Side-chain swaps in a minibinder against a Spiroplasma acyl carrier protein

The target was a putative acyl carrier protein from Spiroplasma, possibly a single domain of it.

Target sequence: MNILEEIKKVFHENGIKQNITMDTVFKDLGIDSLDLMDLVIIAEKKLNVRIPDDKLMDINKVSDLVAIIEELKK

Starting binder: SRGQEMLAAGGETPEGAYEMRVFLVALVHELESLLRQAESPEVPKYQEYAAEVRKNPISWTPEELAEFIDIVDAGVKAFREVVAANKAAQ

All structures and binding effects described here were predicted by computation rather than measured.

The first mutant was R21F, in the binder's second helix. The starting design had no reliable placement on the target, so Arg21 had no contacts to report. Incorporating R21F was predicted to reduce affinity. The mutant could not be placed reliably either, which left the cause open.

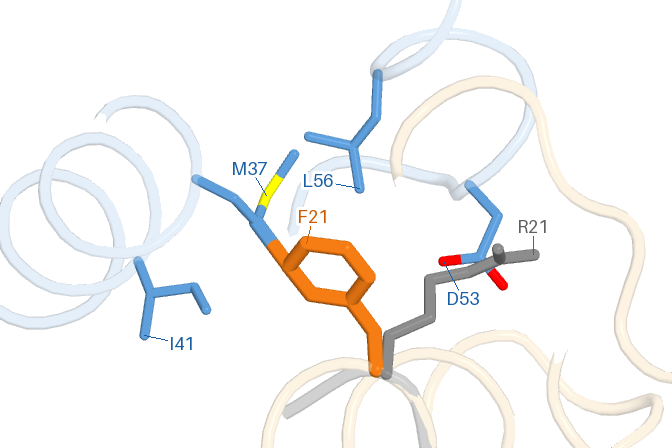
R21F near target Met37, Ile41, Asp53 and Leu56, with the old side chain gray, the new one orange and target residues blue. Only one of the repeated predictions is pictured each time, with dashes for its possible hydrogen bonds; the text goes by what most predictions agree on, which may be fewer bonds.

Y18F+S59D removed the hydroxyl from Tyr18 in the second helix and put an acid in place of Ser59 in the third. Neither original residue had known partners. In the modelled complex, this was an affinity-reducing change. The pose remained uncertain, and the two effects could not be separated.

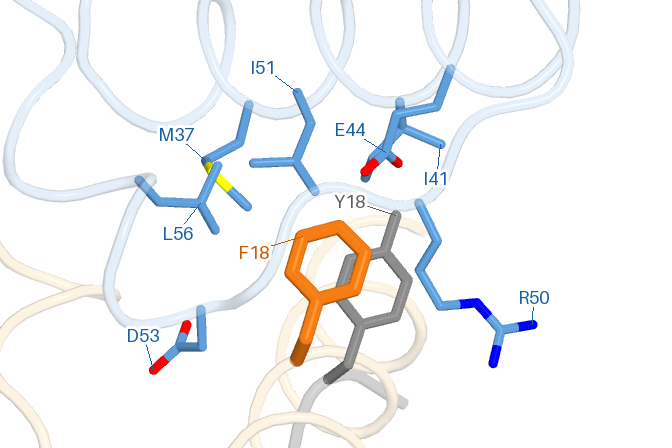
Y18F among target residues including Met37, Glu44, Arg50, Asp53 and Leu56.

V28S made a small hydrophobic position in the binder's second helix polar, again with no established contacts to go on. Relative to the current lead, still the starting design, it was predicted to bind worse. No dependable pose emerged to explain why.

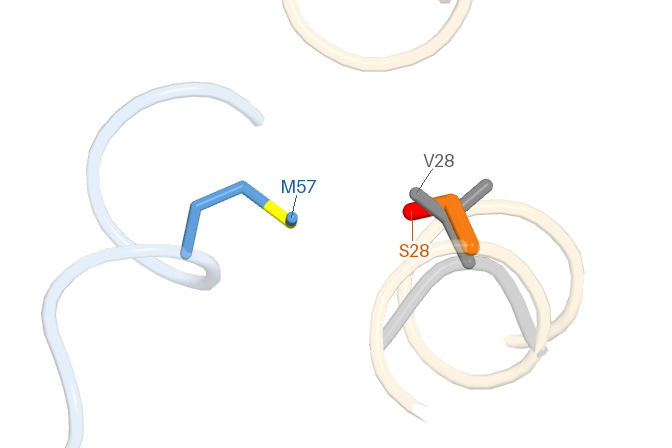
V28S near target Met57, with the old binder laid onto the new pose.

V25R put a long, positive side chain one turn earlier in that helix, where the partners of Val25 were also unknown. The model made it likely a poorer binder than the current lead. Its position on the target stayed unresolved.

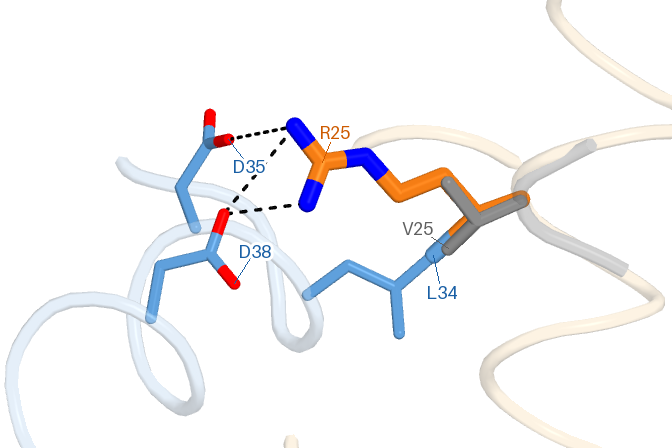
V25R near target Leu34, Asp35 and Asp38, with the old binder laid onto the new pose.

R2K exchanged one positive residue for another in the binder's first helix, where Arg2 had no assignable contacts. Incorporating it was predicted to boost affinity, and it became the current lead. The complex now had a credible pose, with the binder's second and third helices against the target. Lys2 itself made no lasting contact, so any benefit was presumably indirect.

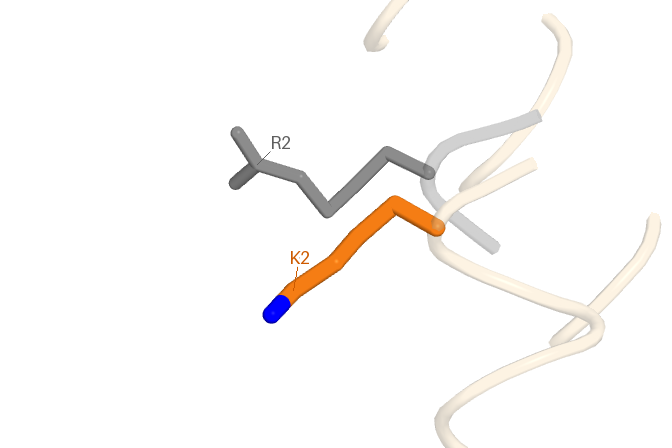
R2K, with no target residue close enough to be drawn.

Y18Q+I58L changed two residues in that interface. Binder Tyr18 lay against target Met37, Glu44, Arg50, Asp53 and Leu56, and hydrogen-bonded to Glu44. Binder Ile58 sat against target Leu36, Met37, Leu56 and Met57. The pair was computed to be a strongly affinity-reducing change, and the pose became unreliable. Glutamine lacks the ring's broad packing surface and leucine branches differently from isoleucine, so either could have spoiled the fit.

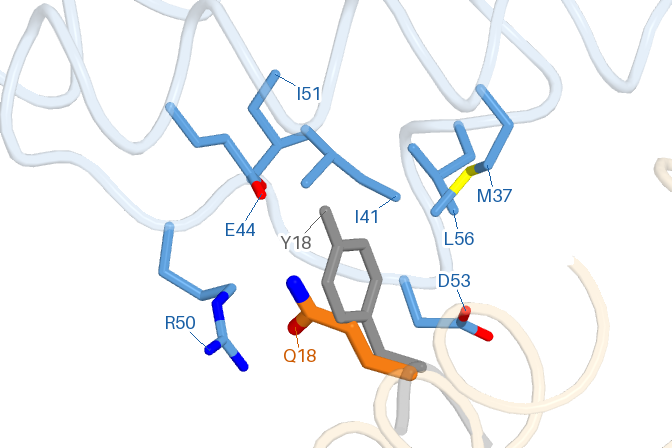
Y18Q near target Met37, Glu44, Arg50, Asp53 and Leu56, with the mutant laid onto the earlier design's pose.

P57M+I58Y altered neighbors in the binder's third helix. Pro57 rested on target Ser33 and Leu34, while Ile58 occupied the hydrophobic patch around target Leu36 and Leu56. Relative to the current lead, the mutant was expected to bind worse. It had no trustworthy pose. Tyrosine may have been too bulky for the patch, though the methionine could also have contributed.

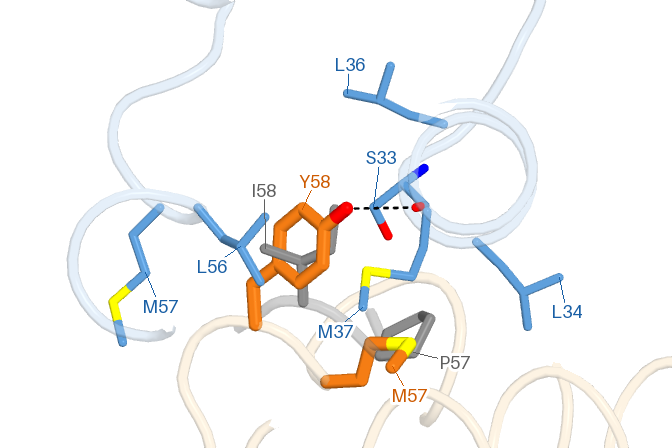
P57M+I58Y beside target Ser33, Leu34, Leu36, Met37, Leu56 and Met57.

Y18D replaced the ring that spanned target Met37, Glu44, Arg50, Asp53 and Leu56 with a short acid. By prediction, it was likely a far poorer binder than the current lead. The defined pose was lost, and this time the swap at position 18 stood alone. Aspartate probably gave up the packing while bringing negative charge toward target Glu44 and Asp53.

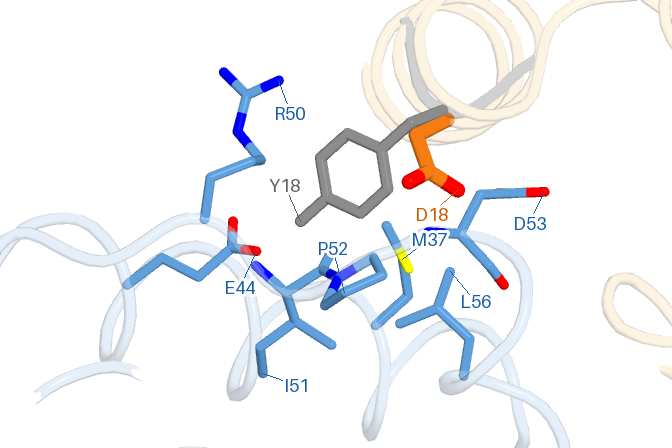
Y18D near target Met37, Glu44, Arg50, Asp53 and Leu56, with the mutant laid onto the earlier design's pose.

F23Y added a hydroxyl to a residue in the binder's second helix that had no persistent contact with the target. Incorporating it was predicted to reduce affinity. The pose became uncertain too, which the interface contacts did not explain.

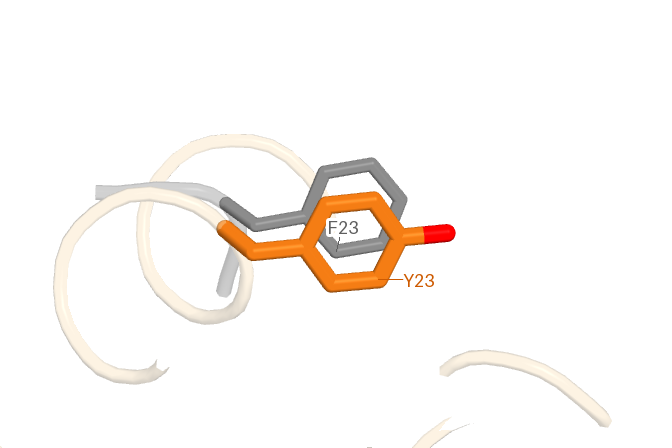
F23Y, with no target residue near enough to appear.

E12G+P57I combined a loop swap with one in the third helix. Binder Glu12 had no regular partner on the target, and Pro57 lay on target Ser33 and Leu34. In the modelled complex, this was a strongly affinity-enhancing change, and it became the current lead, with R2K retained. Gly12 stayed out of the interface, and Ile57 touched the same residues as the proline had.

The contact changes came elsewhere. Binder Arg54 gained a backbone-to-backbone hydrogen bond with target Ser33, and new hydrogen bonds involving backbone atoms joined binder Lys55 to Ser33 and binder Tyr18 to target Asp53. Binder His29 came away from target Leu34. Proline has no backbone NH and constrains a helix, so replacing it may have let this stretch settle against Ser33. The glycine could also have helped by loosening its loop, and neither swap was tested alone.

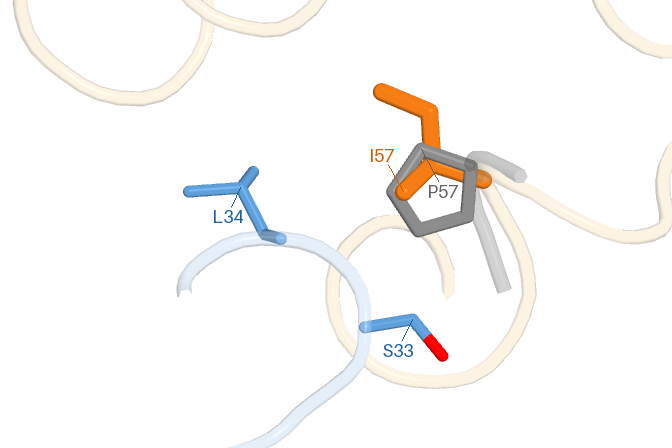
P57I against target Ser33 and Leu34.

A17S+I57V changed Ala17, in the binder's second helix, which only grazed target Asp53, and shortened Ile57 over target Ser33 and Leu34. Relative to the current lead, it was predicted to bind about the same, and it was not carried forward. Both new residues kept their predecessors' contacts. Binder Ile58 picked up target Met37, while binder Tyr18 lost its packing on target Arg50. Valine, branched like isoleucine, apparently covered this spot well enough.

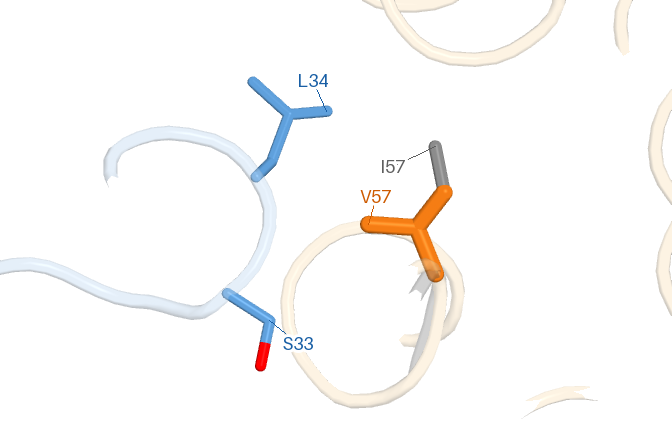
I57V against target Ser33 and Leu34.

V25R+H29K placed two positive side chains along the binder's second helix. Val25 had nestled against target Leu34 and Met37, and His29 had both touched and hydrogen-bonded to target Asp38. The model rated this likely a poorer binder than the current lead. Arg25 and Lys29 each formed a salt bridge with Asp38, but Arg25 left the valine's partners to lie against Asp38 and Ile41. Binder Tyr18 lost its packing on target Glu44 and its backbone hydrogen bond with Asp53, and binder Val22 lost target Ile41. The new charge pairs probably did not repay the disturbed packing, which fit the earlier result for V25R alone.

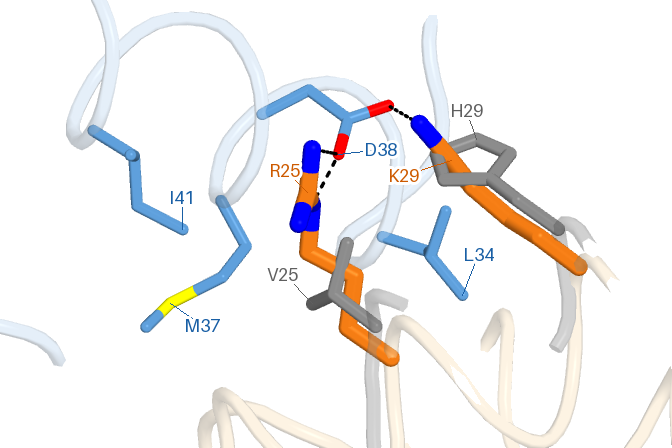
V25R+H29K beside target Leu34, Met37, Asp38 and Ile41.

R54D reversed a charge in the binder's third helix. Arg54 lay against target Asp32 and Leu34, formed salt bridges with Asp32 and Asp35, and made backbone-to-backbone hydrogen bonds with Ser33 and Leu34. Incorporating the swap was predicted to reduce affinity sharply. No reliable pose remained, most likely because attraction to the target's aspartates had turned into repulsion.

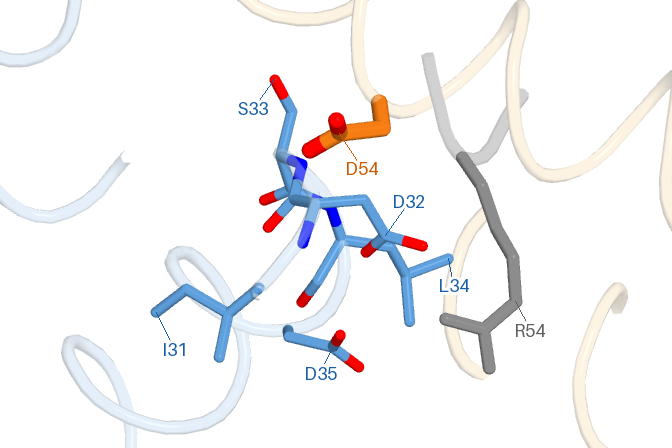
R54D near target Asp32, Ser33, Leu34 and Asp35, with the mutant laid onto the earlier design's pose.

Y18E+V28Y changed both ends of the contact strip on the binder's second helix. Tyr18 covered the site between target Met37, Glu44 and Asp53, and Val28 touched target Leu34. The pair was computed to be a strongly affinity-reducing change. The binder took a different pose, in which Glu18 hydrogen-bonded to the backbone of target Leu34 but sat near the like charge of Asp32. Tyr28 found no stable partner. Given Y18D, trading the ring for an acid was a plausible cause, though extra bulk at position 28 may have added to it.

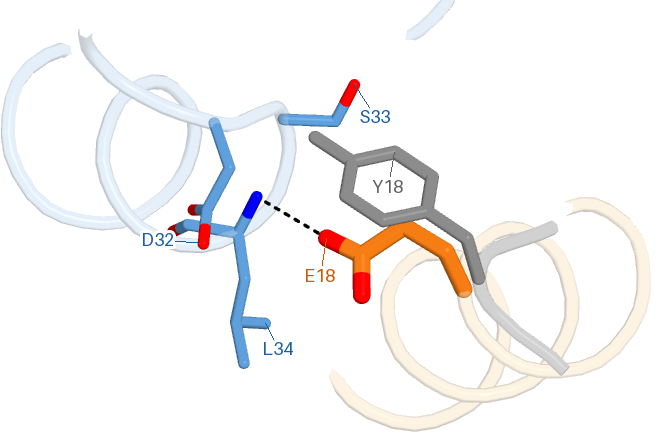
Y18E near target Asp32, Ser33 and Leu34, with the old binder laid onto the new pose.

R54Q put a neutral, polar residue in place of the arginine that paired with target Asp32 and Asp35. Relative to the current lead, it was expected to bind worse. Gln54 kept the backbone hydrogen bonds and the packing on target Leu34, but lost the salt bridges and the packing on Asp32. Binder Val25 and His29 gained contact with target Ile41 and Leu34, respectively. The penalty was milder than for R54D, suggesting that positive charge helped here and negative charge did additional harm.

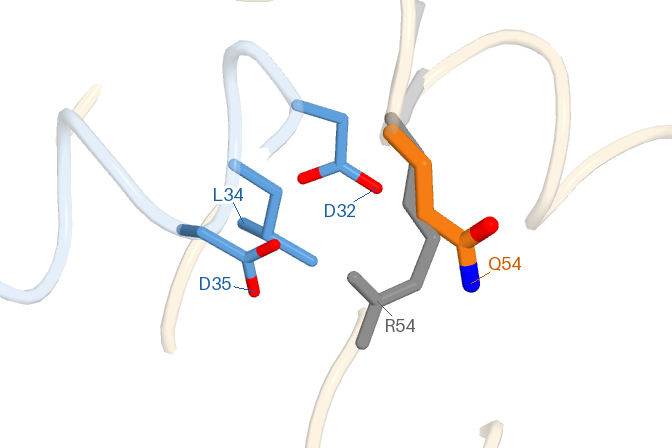
R54Q beside target Asp32, Leu34 and Asp35.

Y18F+E19R removed the hydroxyl from binder Tyr18, which hydrogen-bonded to target Glu44, and reversed the charge of binder Glu19, which just brushed target Arg50. The prediction made it likely a poorer binder than the current lead. Phe18 kept most of the packing and the backbone hydrogen bond with Asp53, but lost the Glu44 hydrogen bond and the Arg50 contact. Arg19 made no lasting contact. Binder Arg21 and Ile58 gained target Met37, and His29 regained target Leu34. The missing hydroxyl may have mattered, as both mutants containing Y18F fared worse, but so may the new positive charge near Arg50.

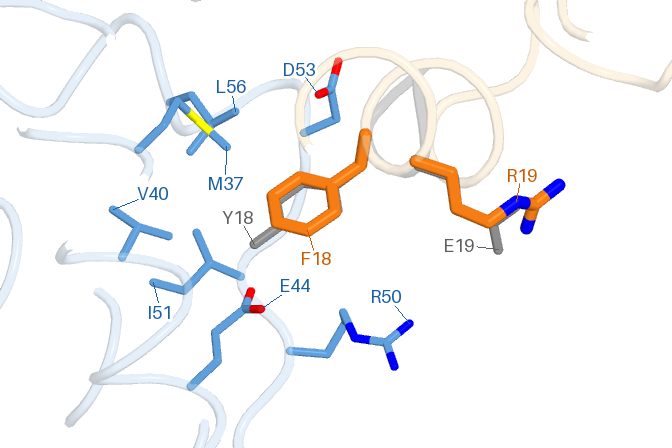
Y18F+E19R among target residues including Met37, Glu44, Arg50, Asp53 and Leu56.

A17M+V53I enlarged two binder residues at the rim of the interface. Ala17 made only glancing contact with target Asp53, as did Val53 with target Leu34. Incorporating the pair was predicted to reduce affinity greatly. Met17 now pressed against Asp53, Ile53 still only skimmed Leu34, and binder Ser59 lost target Met57. Crowding a carboxylate with a nonpolar side chain may have been unfavorable, but these modest changes did not fully explain so large a drop.

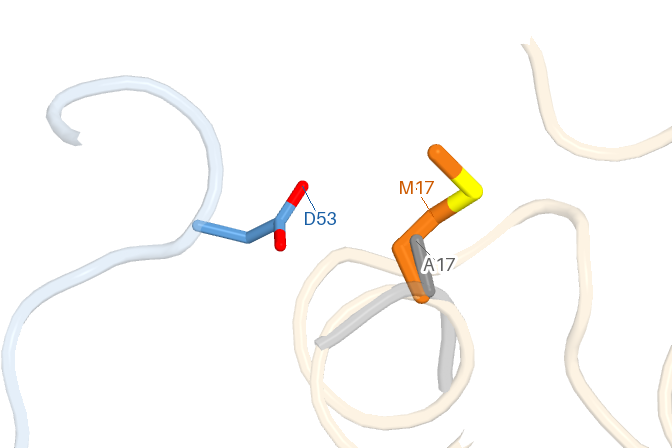
A17M beside target Asp53.

The best design overall was R2K+E12G+P57I, which had a confidently modelled interface and was predicted to bind far better than the start.

Final binder: SKGQEMLAAGGGTPEGAYEMRVFLVALVHELESLLRQAESPEVPKYQEYAAEVRKNIISWTPEELAEFIDIVDAGVKAFREVVAANKAAQ

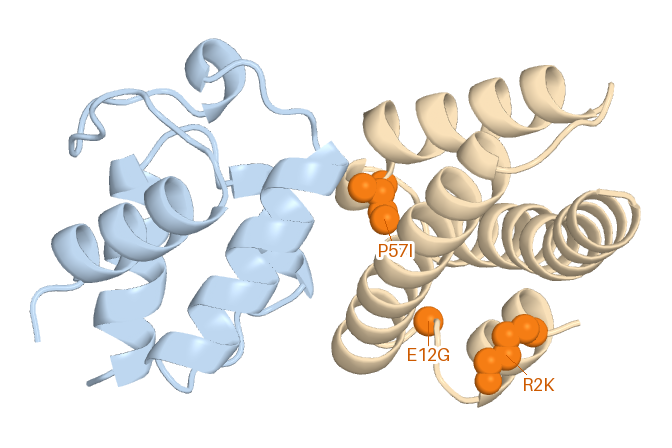
The final complex, with the target pale blue, the binder pale orange and the side chains that differ from the start as orange spheres.

For this target, the predictions favored tyrosine at binder position 18, with its ring against target Met37 and Leu56 and a hydrogen bond to Glu44. They also favored arginine at binder position 54, paired with target Asp32 and Asp35, with the nearby backbone bonded to Ser33 and Leu34.

Between those anchors, the preferred side chains were compact and hydrophobic: binder Val25 and Val28 on target Leu34, isoleucine or valine at binder position 57 over Ser33 and Leu34, and binder Ile58 against Leu36, Leu56 and Met57. Support for the choices at 57 and 58 came only from paired swaps. The modelled interface also joined binder Arg21 to target Asp53 by a salt bridge, His29 to target Asp38 by a hydrogen bond, and Val22 and Ser59 to target Ile41 and Met57 by packing.

The predictions argued most clearly against acids at binder positions 18 and 54, and also against giving up the packing at position 25 for a salt bridge. More tentatively, they disfavored proline at 57 and extra bulk at 17, 28, 53 or 58.